The target was a winged helix-turn-helix domain-containing protein from Paenibacillaceae.

Target sequence: MLDIDNYCLRNDGKSFTVTPVECRLLELFMQNPDRVLTKREIYKHVWNHENFDDNNLSVFISKLRSILEPTEGSLHYLHTIRGIGYRFSGDGQ

Starting minibinder, the first template: SVAEDKAELAALKKEKAALKKKYKKASGKKENRELLAEMRKFNRKLVYFNAIIKMKVKANGDDPEYVALAKEAAKELLEFAKLFRKLKKRVRNQ

Backbone model:
Amino acid sequence: MLDIDNYCLRNDGKSFTVTPVECRLLELFMQNPDRVLTKREIYKHVWNHENFDDNNLSVFISKLRSILEPTEGSLHYLHTIRGIGYRFSGDGQ
Amino acid sequence: SVAEDKAELAALKKEKAALKKKYKKASGKKENRELLAEMRKFNRKLVYFNAIIKMKVKANGDDPEYVALAKEAAKELLEFAKLFRKLKKRVRNQ
């Protein structure tokens, strides 16, 4: 049985190479459904070798939102919690 | 590979069909709440699969096989979301 929670690592094919930022961001949110993650928590997890950059984070959040949410329909997985961070809604509400 | 990803989608489609059958058979508060937990886990798998496939479309220069797979996966996600909503409504009304 495939463990879908590790799908990004398996498809990367490398144990310690840089994983695409969107993939690491996706994995972080999928492991923390319905929890508000602060911008610093997210940045530290995803960019462990770089300084904090709020603008850079917002760019990748936007990219992830477009990946997660169908063009049509009412599913809204990634919510901005203004001034704090982001929350992944496990059921798209 | 695209072959591995197609096989995974086929497995997800079978799991969706099984959950749909359970939805039709389920009665009572306990059975519906247990099914809701099953559907939450499956929903996470399906959302994750969809996201990964969309990333692979971009990574592979819009390869027609990956584009077709992404369309199929999105259809499955949207169909399941309707079923999942129905079960949530059923549980809320009990």

Every gain, loss or null result described here, like every structure, was estimated by computation and not measured.

## Candidate 1: Glu4Leu + Ala81Glu

The first candidate joined two swaps in the binder. Glu4, on helix 1, had no steady contact with the target; Ala81, on helix 3, packed against target Leu75. It seemed that the pair, placed in the template, was favorable to predicted binding, and both swaps were carried forward. Leu4 still touched nothing steadily, whereas Glu81 kept Leu75 and added a hydrogen bond to target Tyr77. Elsewhere, binder Arg40 gained a salt bridge with target Asp91. A polar side chain able to reach Tyr77 probably helped, although the two swaps were not separated.

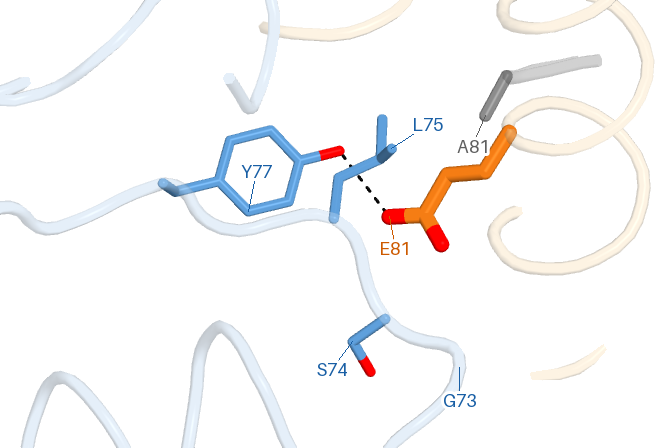
Ala81Glu on the binder, drawn with target residues Gly73, Ser74, Leu75 and Tyr77; the old side chain is gray, the new one orange and the target's residues blue. These views use one predicted model apiece and draw its polar contacts as dashes; some don't hold up in repeat predictions, and the text doesn't count them.

## Candidate 2: Met55Ile + Arg85Lys

Met55, on helix 2 of the binder, packed on target Glu22, Leu26 and Ile67. Arg85, on helix 3, packed on Leu75 and hydrogen-bonded to the backbone of Gly73. After this double swap, the binder was predicted to hold on to the target about as tightly as the template did, and the template stayed as it was. Ile55 met Phe16, Glu22 and Cys23 instead, while Lys85 kept both of the arginine's contacts. Ile and Met are both hydrophobic, and Lys and Arg both positively charged, which may be why little changed.

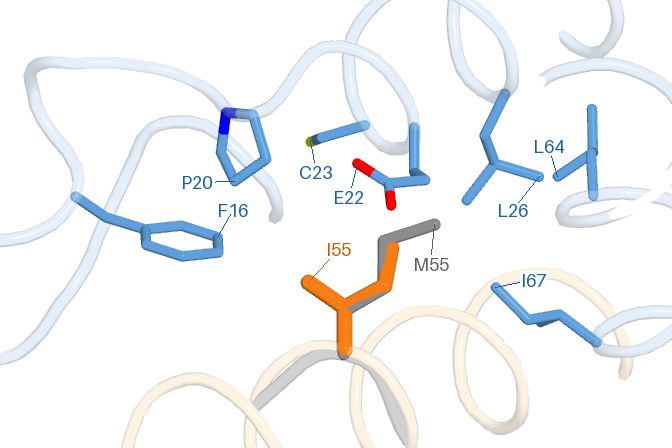
Met55Ile on the binder, among target residues Phe16, Pro20, Glu22, Cys23, Leu26, Leu64 and Ile67.

## Candidate 3: Val47Met + Arg85Asn

Binder Val47, on helix 2, packed on target Met30, Tyr77 and Phe88; Arg85 made the contacts with Gly73 and Leu75 already described. Carrying both swaps, the binder formed a modelled interaction that matched the template's, so neither was kept. Met47 held all three of valine's neighbors and added Leu68, but Asn85 lost the hydrogen bond to Gly73 and all but a trace of contact with Leu75. Binder Asp5 and Glu8 also lost hydrogen bonds to the target. The longer hydrophobic side chain at 47 may have offset these losses.

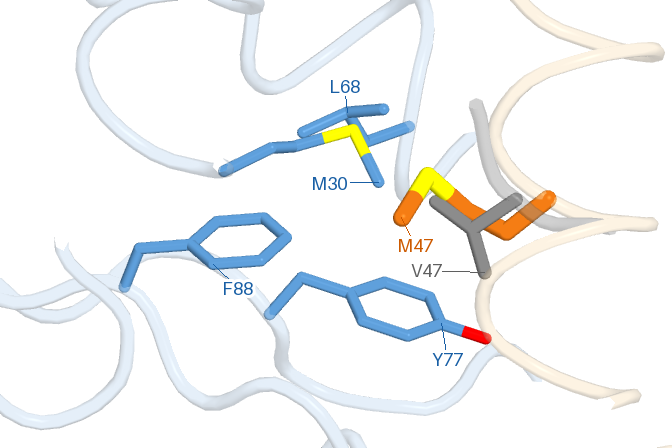
Val47Met on the binder, beside target residues Met30, Leu68, Tyr77 and Phe88.

## Candidate 4: Glu8Asp + Phe49Met

Glu8, on helix 1 of the binder, packed on target Leu2 and hydrogen-bonded to its backbone. Phe49, on helix 2, packed on target Tyr7. With the two swaps introduced, binding was predicted to stay about the same, and the template was unchanged. Asp8 gave up Leu2 and only grazed Tyr7, as might be expected of a shorter acid, while Met49 still packed on Tyr7. A new salt bridge between binder Lys58 and target Glu22 may have compensated.

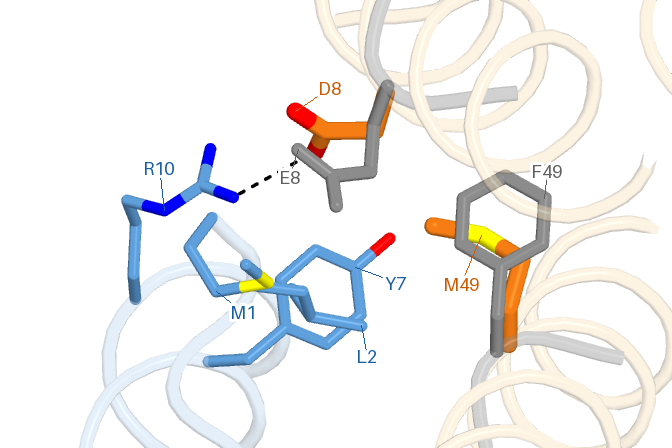
Glu8Asp + Phe49Met on the binder, with target residues Met1, Leu2, Tyr7 and Arg10.

## Candidate 5: Tyr48Lys + Met55Ile

Tyr48, on helix 2 of the binder, sat among target Leu2, Ile4, Tyr7, Leu26, Glu27 and Met30, and hydrogen-bonded to the backbones of Ile4 and Cys8. Met55 packed on Glu22, Leu26 and Ile67. Against the template, this variant lost heavily on predicted affinity, and neither swap was kept. The modelled binder shifted on the target, and Lys48 retained only Ile4 and Met30. A charged chain is a poor substitute for an aromatic ring in a largely hydrophobic pocket. Since Met55Ile had been neutral alongside Arg85Lys, Tyr48Lys was the likelier cause.

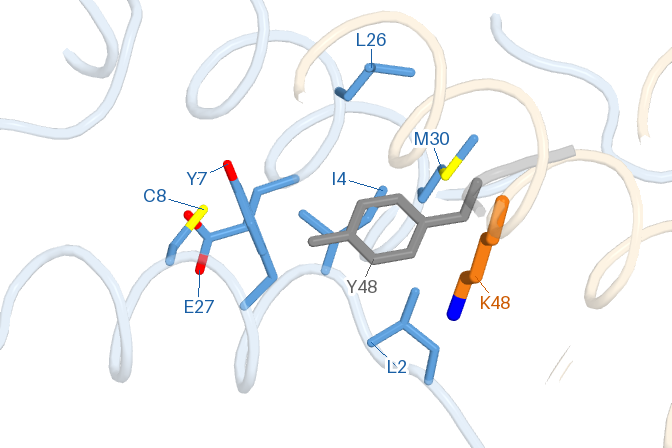
Tyr48Lys on the binder, surrounded by target residues Leu2, Ile4, Tyr7, Cys8, Leu26, Glu27 and Met30.

## Candidate 6: Arg40Phe + Lys56Asp

Both swaps lay on helix 2 of the binder. Arg40 packed on target Asp91 and formed a salt bridge with it; Lys56 had no steady contact. For this variant, binding was expected to be far weaker than the template's, and the template stood. The model gave no dependable placement of the binder, so no new contacts could be read. Nothing in the contacts showed which swap did the damage.

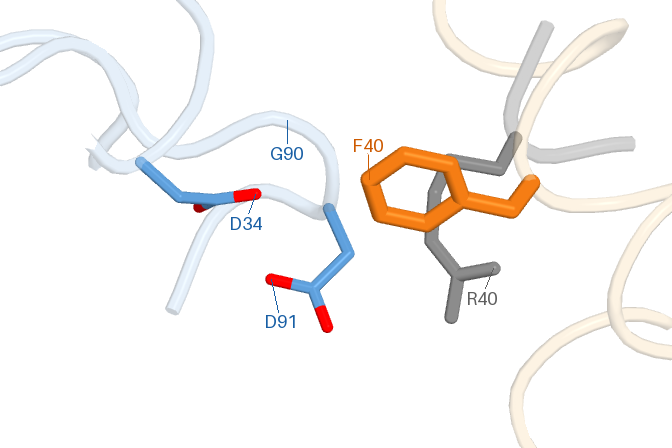
Arg40Phe on the binder, near target residues Asp34, Gly90 and Asp91.

## Candidate 7: Arg40Lys + Tyr48Trp

The same arginine, bound to target Asp91, was now exchanged for lysine, and Tyr48, with its broad packing and two backbone hydrogen bonds, for tryptophan. It seemed that the pair was unfavorable to predicted binding, and it was dropped. Lys40 kept the salt bridge, though with Asp34 of the target instead of Asp91, and packed on Gly90 and Asp91. Trp48 still packed on Leu2, Ile4, Leu26, Glu27 and Met30, but lost Tyr7 and both hydrogen bonds. The missing tyrosine hydroxyl offers a plausible reason.

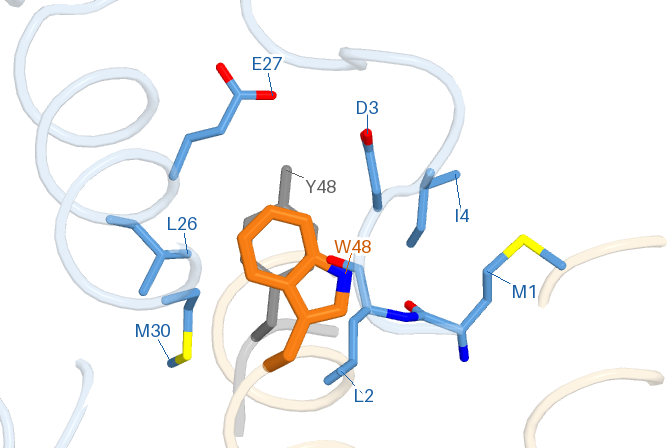
Tyr48Trp on the binder, with target residues Met1, Leu2, Asp3, Ile4, Leu26, Glu27 and Met30.

## Candidate 8: Glu76Asp + Arg85Lys

Both positions were on helix 3 of the binder. Glu76 touched nothing steadily, and Arg85 contacted Leu75 and the backbone of Gly73. After the swaps, the binder was predicted to hold the target about as tightly as the template did, which therefore remained in place. Asp76 was equally free of contacts; Lys85 kept Leu75 but not the hydrogen bond. Both swaps preserved charge, which fits the small effect.

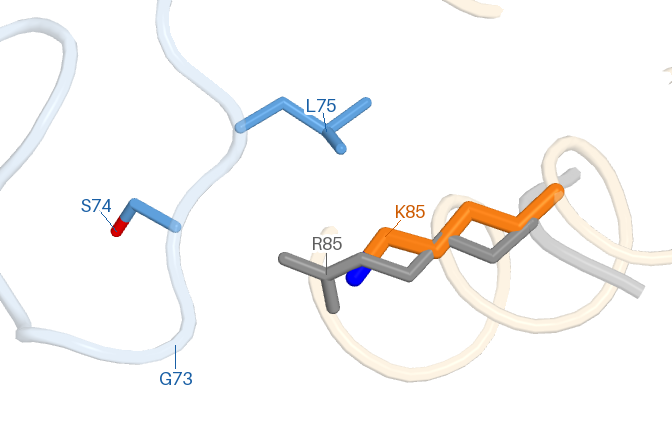
Arg85Lys on the binder, beside target residues Gly73, Ser74 and Leu75.

## Candidate 9: Phe49Thr + Glu81Val

Phe49 packed on target Tyr7, while Glu81 packed on Leu75 and hydrogen-bonded to Tyr77. Carrying both swaps, the binder formed a predicted interaction equal to the template's, and neither was adopted. Thr49 made no steady contact, and Val81 kept only Leu75. New hydrogen bonds from binder Asn43 and Lys54 to the backbones of Gly90 and Ser66 may have balanced the losses, which included those of Asp5 and Glu8.

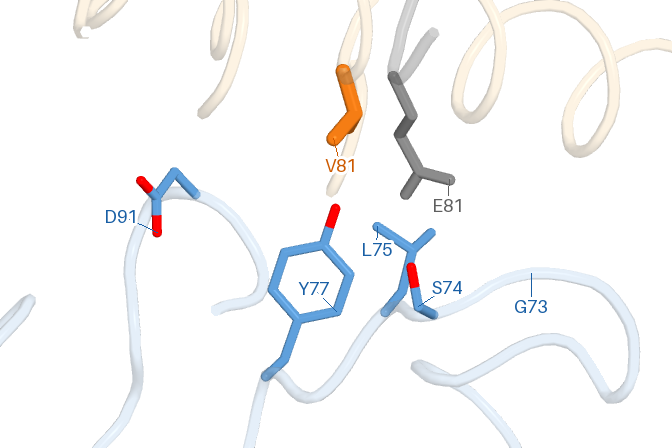
Glu81Val on the binder, near target residues Gly73, Ser74, Leu75, Tyr77 and Asp91.

## Candidate 10: Tyr48Leu + Lys54Arg

Tyr48 was tested again, this time with Lys54, a helix 2 residue that packed on target Ile67 and hydrogen-bonded to its backbone. With both swaps introduced, binding was predicted to weaken, and the template was retained. Leu48 still packed on Leu2, Ile4, Leu26 and Met30, but lost Tyr7, Glu27 and both hydrogen bonds. Arg54 kept its contacts and added Pro70. Leucine's lack of a hydroxyl is the likeliest reason, though the swaps were not tested apart.

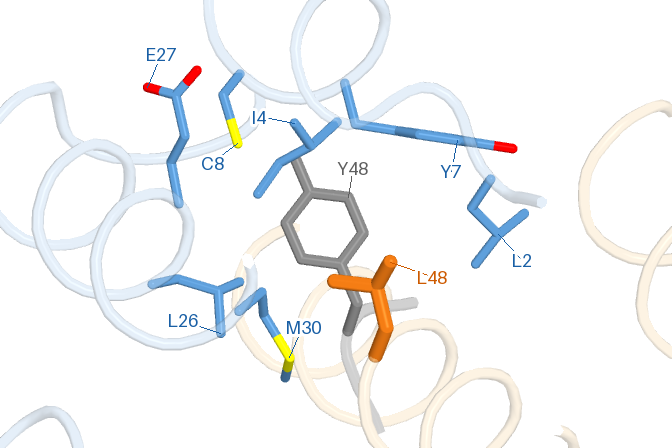
Tyr48Leu on the binder, among target residues Leu2, Ile4, Tyr7, Cys8, Leu26, Glu27 and Met30.

## Candidate 11: Val47Asn + Leu77Met

Val47 packed on target Met30, Tyr77 and Phe88; Leu77, on helix 3 of the binder, made only slight contact with Tyr77. Against the template, the variant lost by a wide margin on predicted affinity, and both swaps were discarded. No reliable arrangement of the complex emerged, so its contacts are unknown. A polar asparagine facing three hydrophobic neighbors is a reasonable suspect.

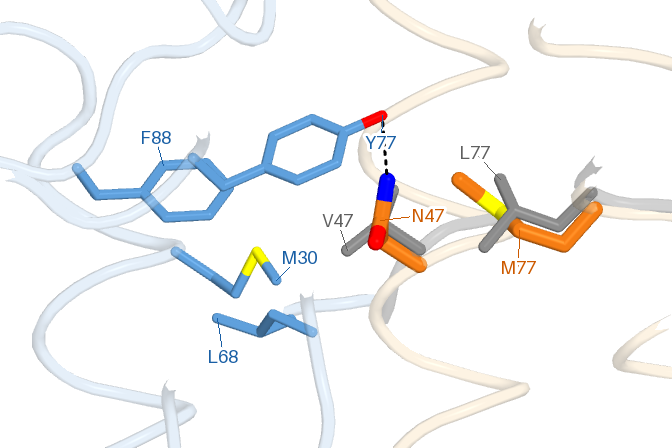
Val47Asn + Leu77Met on the binder, with target residues Met30, Leu68, Tyr77 and Phe88.

## Candidate 12: Phe49Leu + Ile52Val

These neighbors on helix 2 of the binder both faced target Tyr7; Ile52 also packed on Cys8 and Leu26. For this variant, binding was expected to be stronger than the template's, and both swaps were carried forward. Leu49 still packed on Tyr7, and Val52 kept Tyr7 and Cys8 but not Leu26. Binder Leu4 now reached Tyr7, and Lys56 reached Asn11. The smaller side chains may have let the surfaces fit more closely.

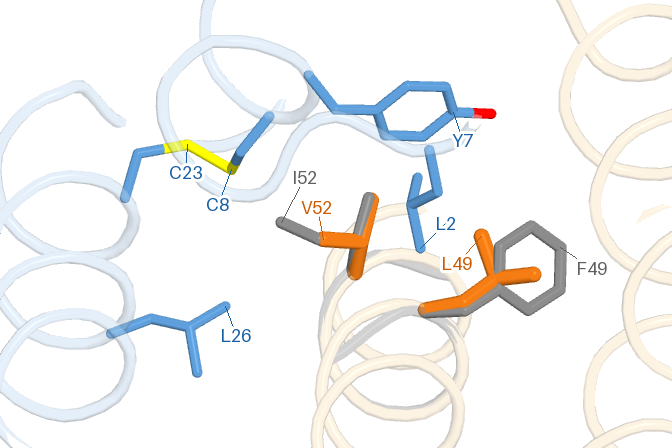
Ile52Val + Phe49Leu on the binder, beside target residues Leu2, Tyr7, Cys8, Cys23 and Leu26.

## Candidate 13: Glu81Phe + Lys88Glu

On helix 3 of the binder, Glu81 packed on target Leu75 and Tyr77 and hydrogen-bonded to Tyr77, while Lys88 hydrogen-bonded to the backbone of Asp91. It seemed that the two swaps together were highly unfavorable to predicted binding, and the template kept its original residues. The model did not place this complex with any confidence. Glu88 would bring negative charge near the acidic Asp91, a probable but unproven source of the loss.

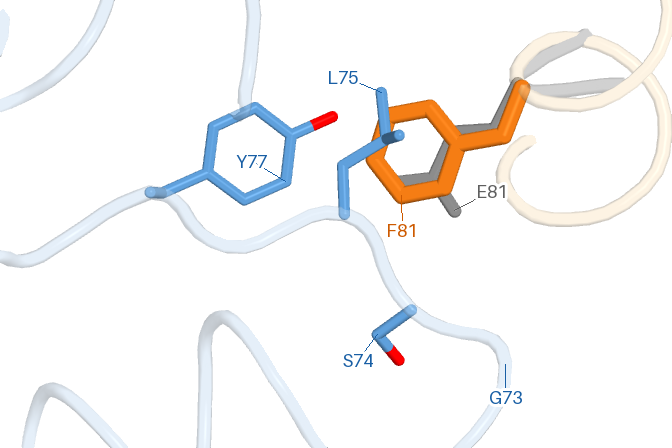
Glu81Phe, with the variant laid onto the earlier design's pose, and target residues Gly73, Ser74, Leu75 and Tyr77.

## Candidate 14: Arg40Leu + Arg85Ile

Arg40 formed a salt bridge with target Asp91, and Arg85 again contacted Leu75 and the backbone of Gly73. After these swaps, the binder was predicted to hold on to the target more tightly than the template did, and both became part of it. Leu40 packed on Gly90 and Asp91 without the salt bridge, and Ile85 scarcely met Leu75. Binder Lys56 also lost Asn11. The contacts, fewer than before, do not explain the gain.

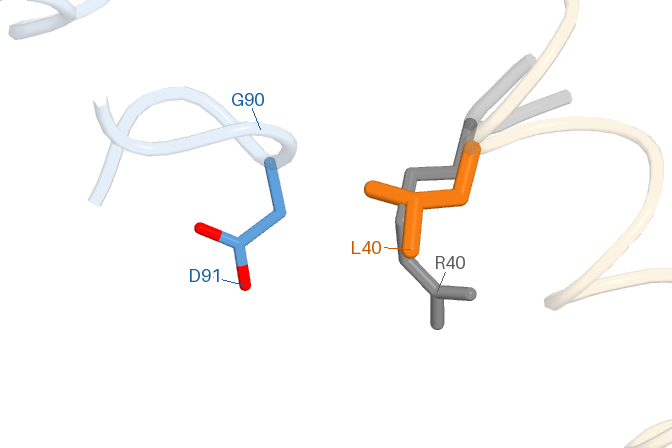
Arg40Leu on the binder, with target residues Gly90 and Asp91.

## Candidate 15: Val52Leu + Glu81Ala

Val52 packed on target Tyr7 and Cys8, and Glu81 on Leu75 and Tyr77, with a hydrogen bond to the latter. Carrying both swaps, the binder formed a predicted interaction much weaker than the template's, and neither was kept. Again no trustworthy placement was obtained. Leucine is bulkier than valine, and alanine cannot make the side-chain hydrogen bond to Tyr77, but the contacts do not settle which mattered.

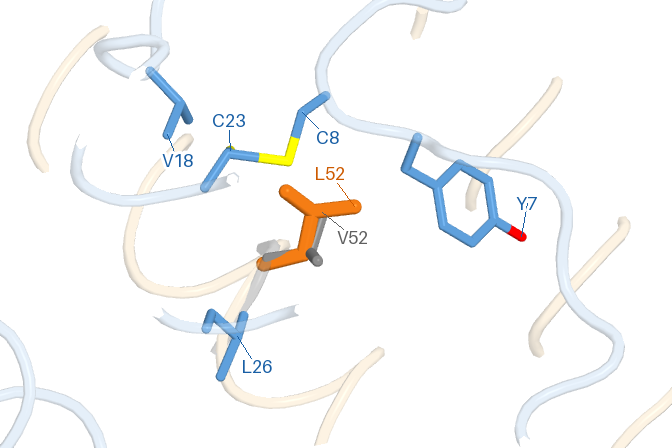
Val52Leu on the binder, among target residues Tyr7, Cys8, Val18, Cys23 and Leu26.

## Candidate 16: Tyr66Leu + Glu76Asp

Neither Tyr66 nor Glu76, both on helix 3 of the binder, had a steady contact with the target. With the two swaps introduced, binding was predicted to improve, and both were carried forward. Leu66 packed on target Phe16, as did binder Val2, while Asp76 still touched nothing. Binder Tyr48 and Asn60 gained hydrogen bonds to the backbones of Tyr7 and Thr17, though Met55 lost Val18. New hydrophobic packing around Phe16 is the likely reason; Glu76Asp had been neutral alongside Arg85Lys.

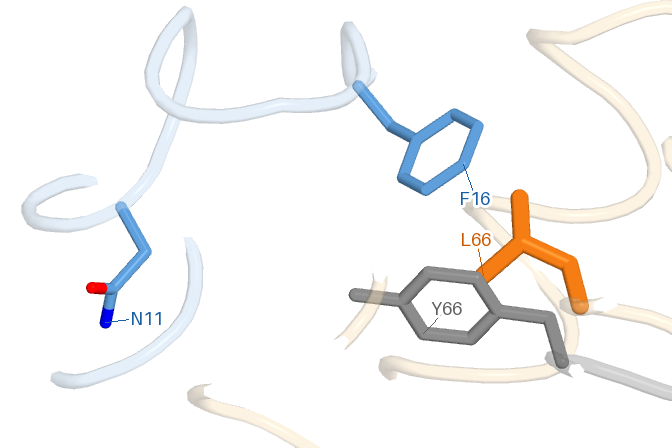
Tyr66Leu on the binder, near target residues Asn11 and Phe16.

## The final design

The template after Candidate 16 was the best design overall, with predicted binding far stronger than the starting design's. It carried Glu4Leu, Arg40Leu, Phe49Leu, Ile52Val, Tyr66Leu, Glu76Asp, Ala81Glu and Arg85Ile.

Final sequence: SVALDKAELAALKKEKAALKKKYKKASGKKENRELLAEMLKFNRKLVYLNAVIKMKVKANGDDPELVALAKEAAKDLLEFEKLFIKLKKRVRNQ

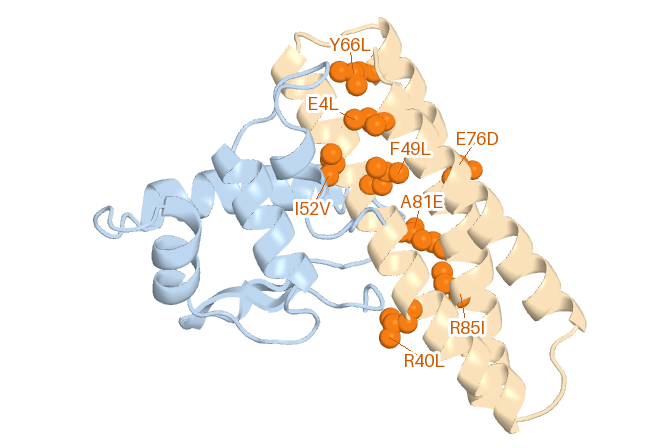
The whole final complex, with the target in pale blue, the binder in pale orange and the side chains that differ from the start as orange spheres.

## What this target wants from a binder

The predictions favored a binder whose helix 2 carries most of the interface. Position 48 gave the clearest lesson: tyrosine, which combines an aromatic ring with a hydroxyl, suited the pocket formed by target Ile4, Tyr7, Leu26 and Met30. Lysine, tryptophan and leucine all fared worse there, each in company with another swap. Position 47 favored a hydrophobic side chain against Tyr77 and Phe88; methionine was tolerated, while asparagine appeared in a large loss.

Opposite target Tyr7, the best pairing was Leu49 with Val52. Position 49 also tolerated phenylalanine, methionine and threonine, but leucine at 52 is best avoided until tested alone. Position 55 accepted either methionine or isoleucine.

On helix 3, the predictions favored glutamate at 81, near Leu75 and Tyr77, though valine cost little. Phenylalanine and alanine there both accompanied large losses. A small hydrophobic residue at 66 suited Phe16. Near Asp91, a positive residue at 88 is the safer choice, since glutamate there coincided with a collapse. A salt bridge from position 40 was not essential: leucine appeared in a gain, lysine in a loss and phenylalanine in a large loss. Position 85 was permissive, and its hydrogen bond to Gly73 seemed dispensable.

Because every candidate combined two swaps, these preferences remain provisional, and single swaps at 40, 52 and 81 would be the most informative next tests.